Client: Which surface of the target does my binder cover? The target is a toxin-antitoxin system antitoxin component (TIGR02293 family) from Salinibacter ruber, and the binder is a nanobody.

Target sequence: MSQNVMAVPTQRSTETISLPSYLPASEEPATETVEAIREGLPAEVLGWLKERLGLTAEELAGVIHISRRTMSRRKKEGRLKPDESERAVRLIRLYRRAAEVLGGPEEATGWLREKNFALGGETPLQFADTEPGARRVERLLGQIEHGIPT

Starting nanobody: QVQLVESGGGLVQTGDSLRLSCAASGRTSSIYSMGWFRQAPGKERELVAAIRWSDGSTYYADFAKGRFTISRDNAKNMLYLRMSSLKPEDTAVYYCAASSLKVDKYALALFGYWGQGTQVTVSS

Backbone model:
Amino acid sequence: MSQNVMAVPTQRSTETISLPSYLPASEEPATETVEAIREGLPAEVLGWLKERLGLTAEELAGVIHISRRTMSRRKKEGRLKPDESERAVRLIRLYRRAAEVLGGPEEATGWLREKNFALGGETPLQFADTEPGARRVERLLGQIEHGIPT
Amino acid sequence: QVQLVESGGGLVQTGDSLRLSCAASGRTSSIYSMGWFRQAPGKERELVAAIRWSDGSTYYADFAKGRFTISRDNAKNMLYLRMSSLKPEDTAVYYCAASSLKVDKYALALFGYWGQGTQVTVSS
Repeated sequence: MSQNVMAVPTQRSTETISLPSYLPASEEPATETVEAIREGLPAEVLGWLKERLGLTAEELAGVIHISRRTMSRRKKEGRLKPDESERAVRLIRLYRRAAEVLGGPEEATGWLREKNFALGGETPLQFADTEPGARRVERLLGQIEHGIPT
Repeated sequence: QVQLVESGGGLVQTGDSLRLSCAASGRTSSIYSMGWFRQAPGKERELVAAIRWSDGSTYYADFAKGRFTISRDNAKNMLYLRMSSLKPEDTAVYYCAASSLKVDKYALALFGYWGQGTQVTVSS
């Protein structure tokens, strides 16, 4: 018997992404996020990002602009610098948004790491290494969320 | 991981029919959905039709409804687009695309695997 294509089952519940305790559950309030960035995130966020997004050290280094040597040094120091922290928060924001739109963390990591025609053949992760690129990735997610016009 | 090869394009006249084929190979068990996109000169690439691989449910762009039929053969890992009543406006490069993401949306940005495209030219 045919399925009702036009009445797709209720969208999957957005799976909750477990964030590190030093980040707000949302970007609200913006003051707490600004303060966390200025203070510098705990260096453990590097390991968290690698694990959750399935990244190599090279991929992470490319997106947040921290060499592998610098990452080792930050782990010994215990904290990222503010600019490094901002880039980490940006990546986490994209990951959360992708999981919301695509239905879960596995879908988000899959999409972020696949080459994308809309991004000229780069992956969303590669594109997210600058603020304009990250905004473009967020815009793509918004387009996906609202579907293709009929 | 997934390789897609289109065939069946060519030069046809207004009113003709044409069937495009797409062979999928590689890690085809990971395919969740497939579709046909097209790109005419000077225009953005646009969805023509899509199909969910598991149950064969279909979606069509408005311009394709009533003229085009998407279908699949799961055993052969083949995707087809039968185009009838072709018009000069249908002139474009047609691309086969696949997505492994378990998302029931067919936005261009969700398709990670693409063929090289096949040219369809419809003359007056």

Consultant: A largely nonpolar patch formed by the target's helical residues Leu102, Gly110, Trp111 and Ile144 and a loop carrying Asn116 and Phe117, with Glu107 and Glu114 alongside. The nanobody meets it mainly through CDR3, helped by framework residues Arg45 and Leu47. Numbering runs sequentially along each chain, without an antibody scheme. Every structure and binding outcome here is computed, not measured.

Client: Is Y113E something I'd regret ordering, binding-wise?

Consultant: Probably; predicted binding gets much worse. In CDR3, Tyr113 only grazes the target's Glu114, yet the mutant has no reliable docked position. Placing one acid beside another may be the trouble, as may losing the aromatic ring.

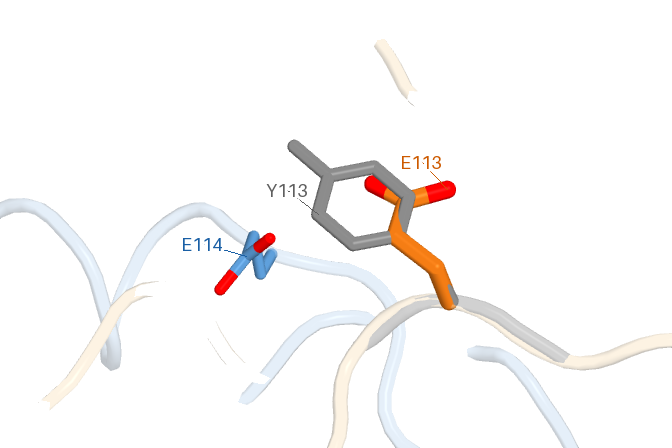
Y113E overlaid on the earlier pose near Glu114, with the old side chain gray, the new one orange and target residues blue. These views use one predicted model apiece and draw its polar contacts as dashes; a bond that most other predictions lack is treated as absent in the text.

Client: Should I expect L110F to leave binding intact, or change it?

Consultant: Change it, much for the worse, in the prediction. Leu110 in CDR3 rests against the target's Ile144, and with phenylalanine no convincing complex emerges. The ring may be hard to accommodate in the loop as it now sits.

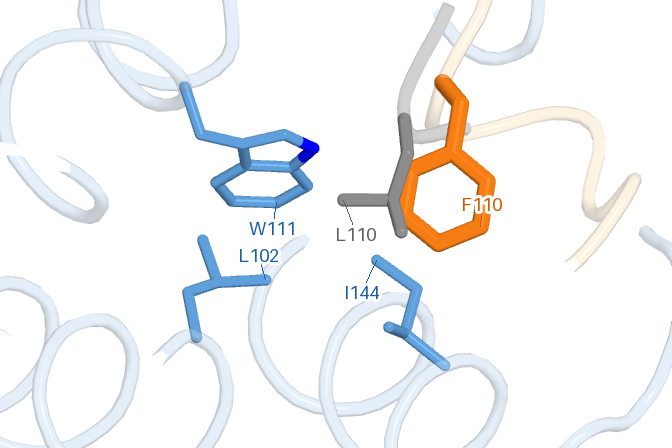
L110F with the target's Leu102, Trp111 and Ile144.

Client: Tell me whether A109G improves affinity.

Consultant: No, predicted affinity drops sharply, and the docking becomes uncertain. Ala109 in CDR3 hydrogen-bonds through its backbone to the target's Trp111 and Asn116 and also contacts Ile144. Glycine removes the methyl group and adds flexibility, which plausibly unsettles that anchor.

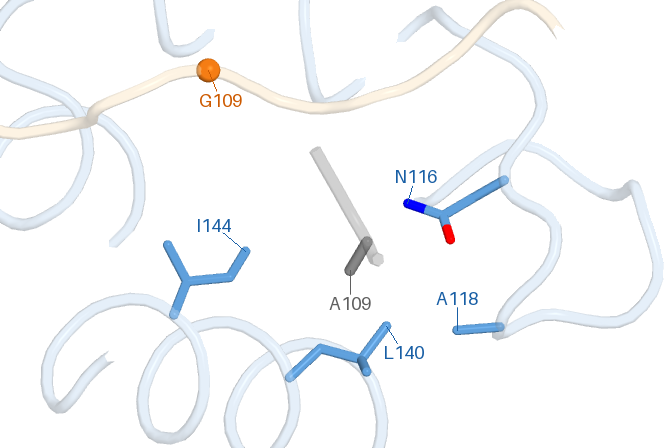
A109G overlaid on the earlier pose near the target's Asn116, Leu140 and Ile144.

Client: Briefly: S57Y+L108M and binding?

Consultant: The pair badly impairs predicted binding. Ser57 in CDR2 has no lasting target contact, while Leu108 in CDR3 lies against the target's Phe117 and Ala118. The mutant finds no dependable pose, and I can't assign blame to either mutation alone.

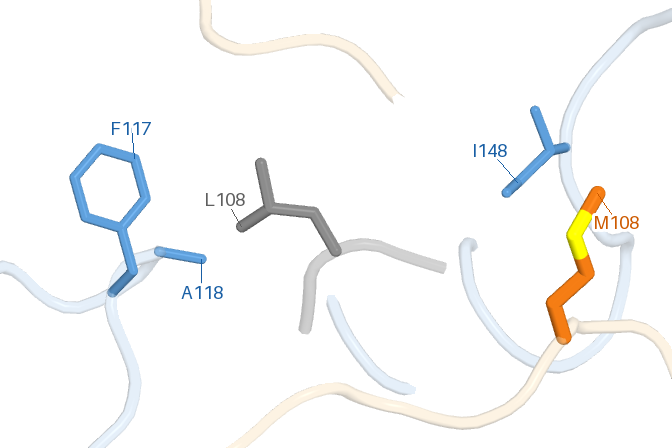
L108M overlaid on the earlier pose near the target's Phe117, Ala118 and Ile148.

Client: Good or bad for binding: S100A?

Consultant: Very bad, as modelled. Ser100 in CDR3 merely brushes the target's Glu114, so the contacts don't explain why the mutant fails to dock convincingly. Its hydroxyl might help shape the loop.

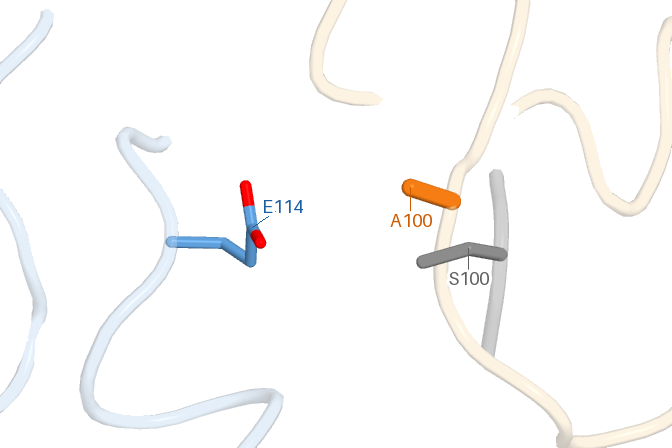
S100A beside the target's Glu114.

Client: Would I regret ordering L108A?

Consultant: No, it greatly improves predicted binding and becomes the running best. Leu108 contacts the target's Phe117 and Ala118; alanine keeps only Phe117, but the nanobody shifts. Its Ala109 now also reaches the target's Leu140, and its framework Trp114 meets Phe117. I infer that the shorter side chain lets neighboring residues settle against the target.

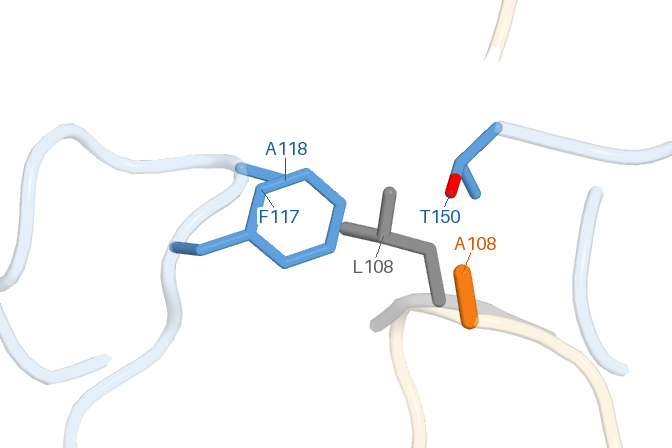
L108A with the target's Phe117, Ala118 and Thr150.

Client: Building on that, should I expect A108I to leave binding intact?

Consultant: No, expect a change for the worse. Isoleucine touches the target's Phe117 just as alanine does, but the pose moves and the binder's Val103 loses the target's Leu102. Branched bulk here seems to cost packing elsewhere.

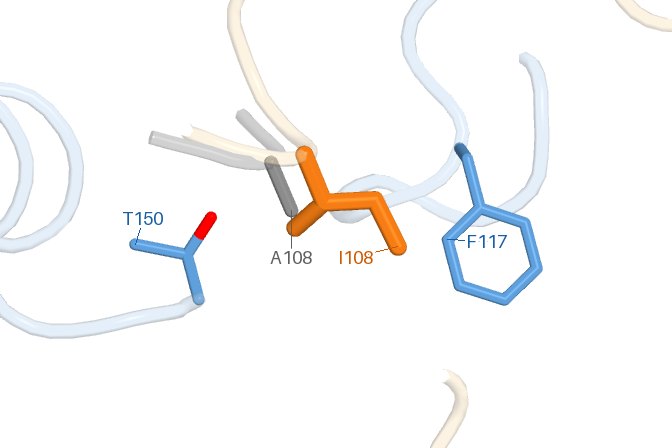
A108I with the target's Phe117 and Thr150.

Client: Does A108G improve affinity?

Consultant: No, computed affinity drops. The pose shifts, and glycine gives up the contact with the target's Phe117, only skimming Thr150. A methyl group appears to be enough to engage the ring without crowding it, so Ala108 stays.

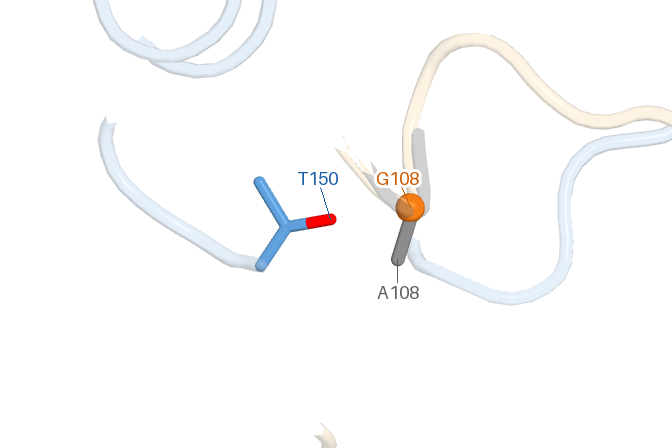
A108G near the target's Thr150, with the old binder overlaid on the new pose.

Client: In short: A109S and binding?

Consultant: It impairs predicted binding. Serine keeps the backbone hydrogen bonds to the target's Trp111 and Asn116 but loses alanine's packing against Leu140 and Ile144. The binder's Ala108 also lets go of Phe117. A polar hydroxyl probably suits this greasy spot poorly, and the hydrogen bonds alone seem insufficient.

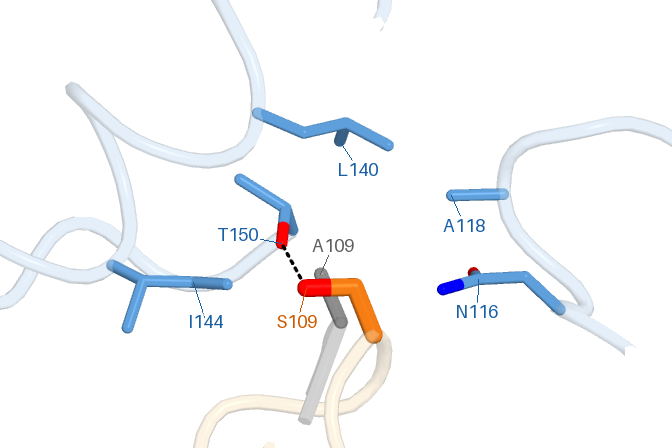
A109S with the target's Asn116, Leu140 and Ile144.

Client: Is K105W good or bad for binding?

Consultant: Very bad, by the prediction. Lys105 in CDR3 leans on the target's Ile144, and tryptophan leaves no trustworthy pose. Lysine offers a slender, flexible chain with a charged tip, which a broad, rigid ring may be unable to replace.

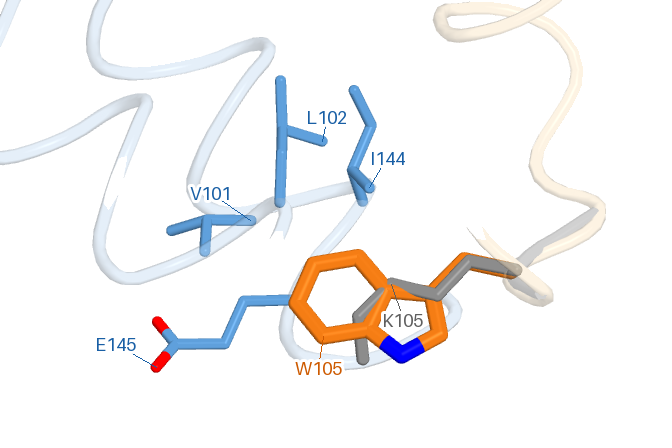
K105W overlaid on the earlier pose near the target's Leu102, Ile144 and Glu145.

Client: Is Y113D an order I'd regret?

Consultant: Probably; modelled binding gets worse. Tyrosine's light touch on the target's Glu114 gives way to two negative charges close together. Repulsion would fit both acidic replacements, though both also remove the ring.

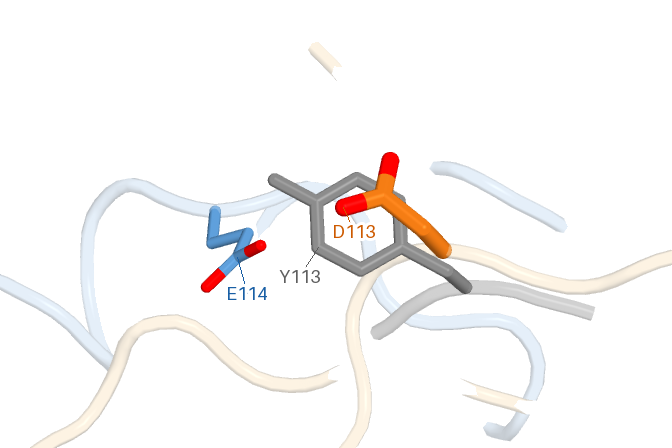
Y113D beside the target's Glu114.

Client: Will A107R+L110D leave binding intact, or change it?

Consultant: Change it, greatly for the worse, with no credible complex predicted. In the running best, CDR3's Ala107 sits against the target's Ile144, while Leu110 lightly touches Leu102, Trp111, Glu114 and Ile144. Putting charges on this mostly nonpolar surface is likely costly, but their separate effects are unknown.

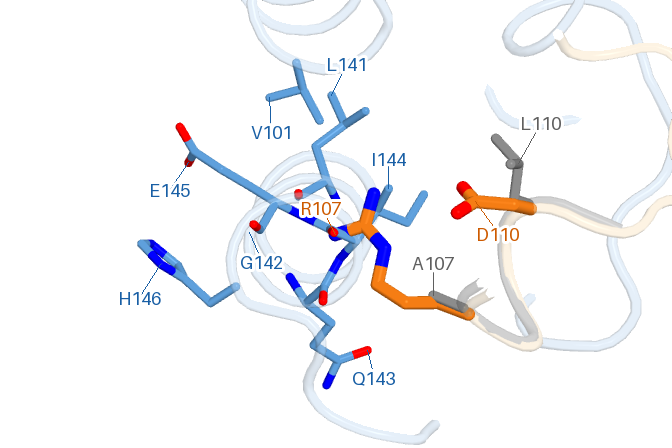
A107R+L110D overlaid on the earlier pose near the target's Val101, Ile144 and Glu145.

Client: Can you tell me whether G112E improves affinity?

Consultant: No, predicted affinity falls. Gly112 in CDR3 just skims the target's Glu114 and Lys115. Glutamate does pack against Glu114, but brings a like charge close to it, which probably outweighs the added contact.

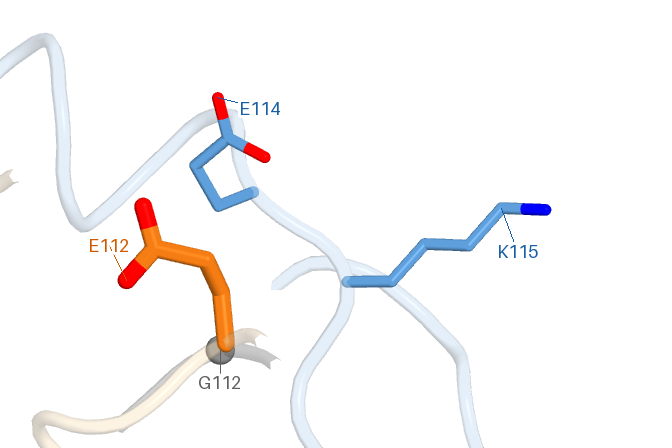
G112E with the target's Glu114 and Lys115.

Client: Briefly: S57R+G112A and binding?

Consultant: The pair improves predicted binding, and both mutations join L108A in the running best. Where glycine hardly meets the target's Glu114, Ala112 packs against it without adding charge. Arg57, like serine, makes no consistent target contact. The new packing is a plausible cause, but neither mutation is isolated, so the credit stays with the pair.

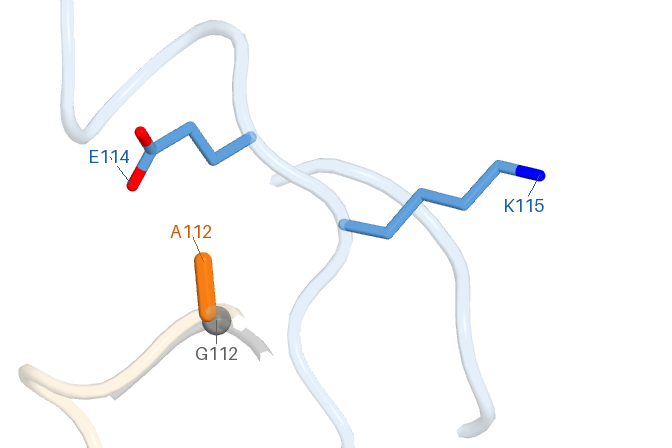
G112A with the target's Glu114 and Lys115.

Client: Good or bad for binding: L110F, on this running best?

Consultant: Good, the prediction says, and it is carried forward. Leu110 now only grazes the target's Leu102, Trp111 and Ile144, whereas phenylalanine packs against Leu102 and Ile144. The same mutation fares very poorly in the starting design. Perhaps the shift accompanying L108A makes room for the ring, though S57R+G112A could also contribute.

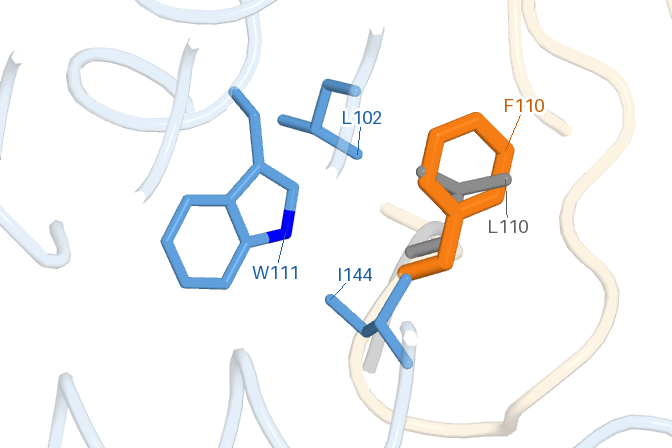
L110F among the target's Leu102, Trp111 and Ile144.

Client: Would I regret ordering V103L?

Consultant: Probably; computed binding gets far worse. Val103 in CDR3 contacts the target's Leu102 and Glu107, and leucine retains only Leu102. Both side chains are nonpolar, so valine's compact shape appears to matter, though one lost contact may not explain so large a drop.

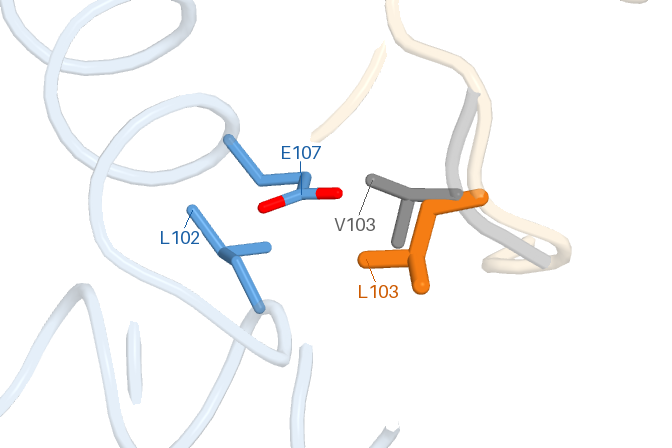
V103L with the target's Leu102 and Glu107.

Client: Should I expect S100D+Y113R to leave binding intact, or change it?

Consultant: Change it, much for the worse; the predicted docking becomes unreliable. Both original residues lightly touch the target's Glu114. Arginine might attract that acid and aspartate repel it, but their effects can't be separated. Both positions also fare poorly when mutated singly, so they may support the loop's shape.

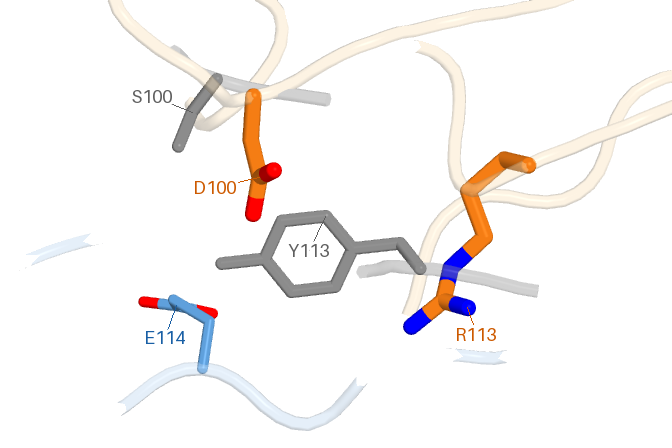
S100D+Y113R beside the target's Glu114.

Client: Which design comes out best overall?

Consultant: The one carrying S57R+L108A+L110F+G112A. It is predicted to bind far better than the starting nanobody, and its interface is modelled with confidence.

Final sequence: QVQLVESGGGLVQTGDSLRLSCAASGRTSSIYSMGWFRQAPGKERELVAAIRWSDGRTYYADFAKGRFTISRDNAKNMLYLRMSSLKPEDTAVYYCAASSLKVDKYAAAFFAYWGQGTQVTVSS

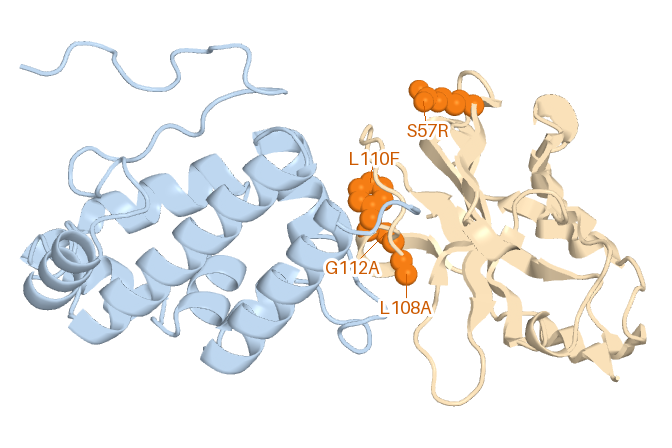
The final complex, with the target pale blue, the binder pale orange and side chains that differ from the start as orange spheres.

Client: So what does this target want from a binder?

Consultant: The predictions favor a CDR3 with closely fitted, mostly nonpolar side chains. At its center is Ala109, whose backbone bonds to the target's Trp111 and Asn116 while its methyl meets Leu140 and Ile144. Position 108 also favors alanine, which shares the target's Phe117 with the binder's framework Arg45 and Trp114. With the other retained mutations present, an aromatic Phe110 suits the target's Leu102 and Ile144.

Around that core, the binder's Leu101 covers the target's Gly110 and Trp111, compact Val103 meets Leu102 and Glu107, and Lys105 and Ala107 rest on Ile144. Small, neutral Ala112 contacts the target's Glu114, though its predicted benefit is seen only together with Arg57.

The predictions argue against bulk or glycine at binder position 108, glycine or serine at 109, leucine at 103, tryptophan at 105, charges at 107 and 110 together, and acids at 112 or 113, beside the target's Glu114. They also favor keeping the binder's Ser100 and Tyr113, however slight their contacts look.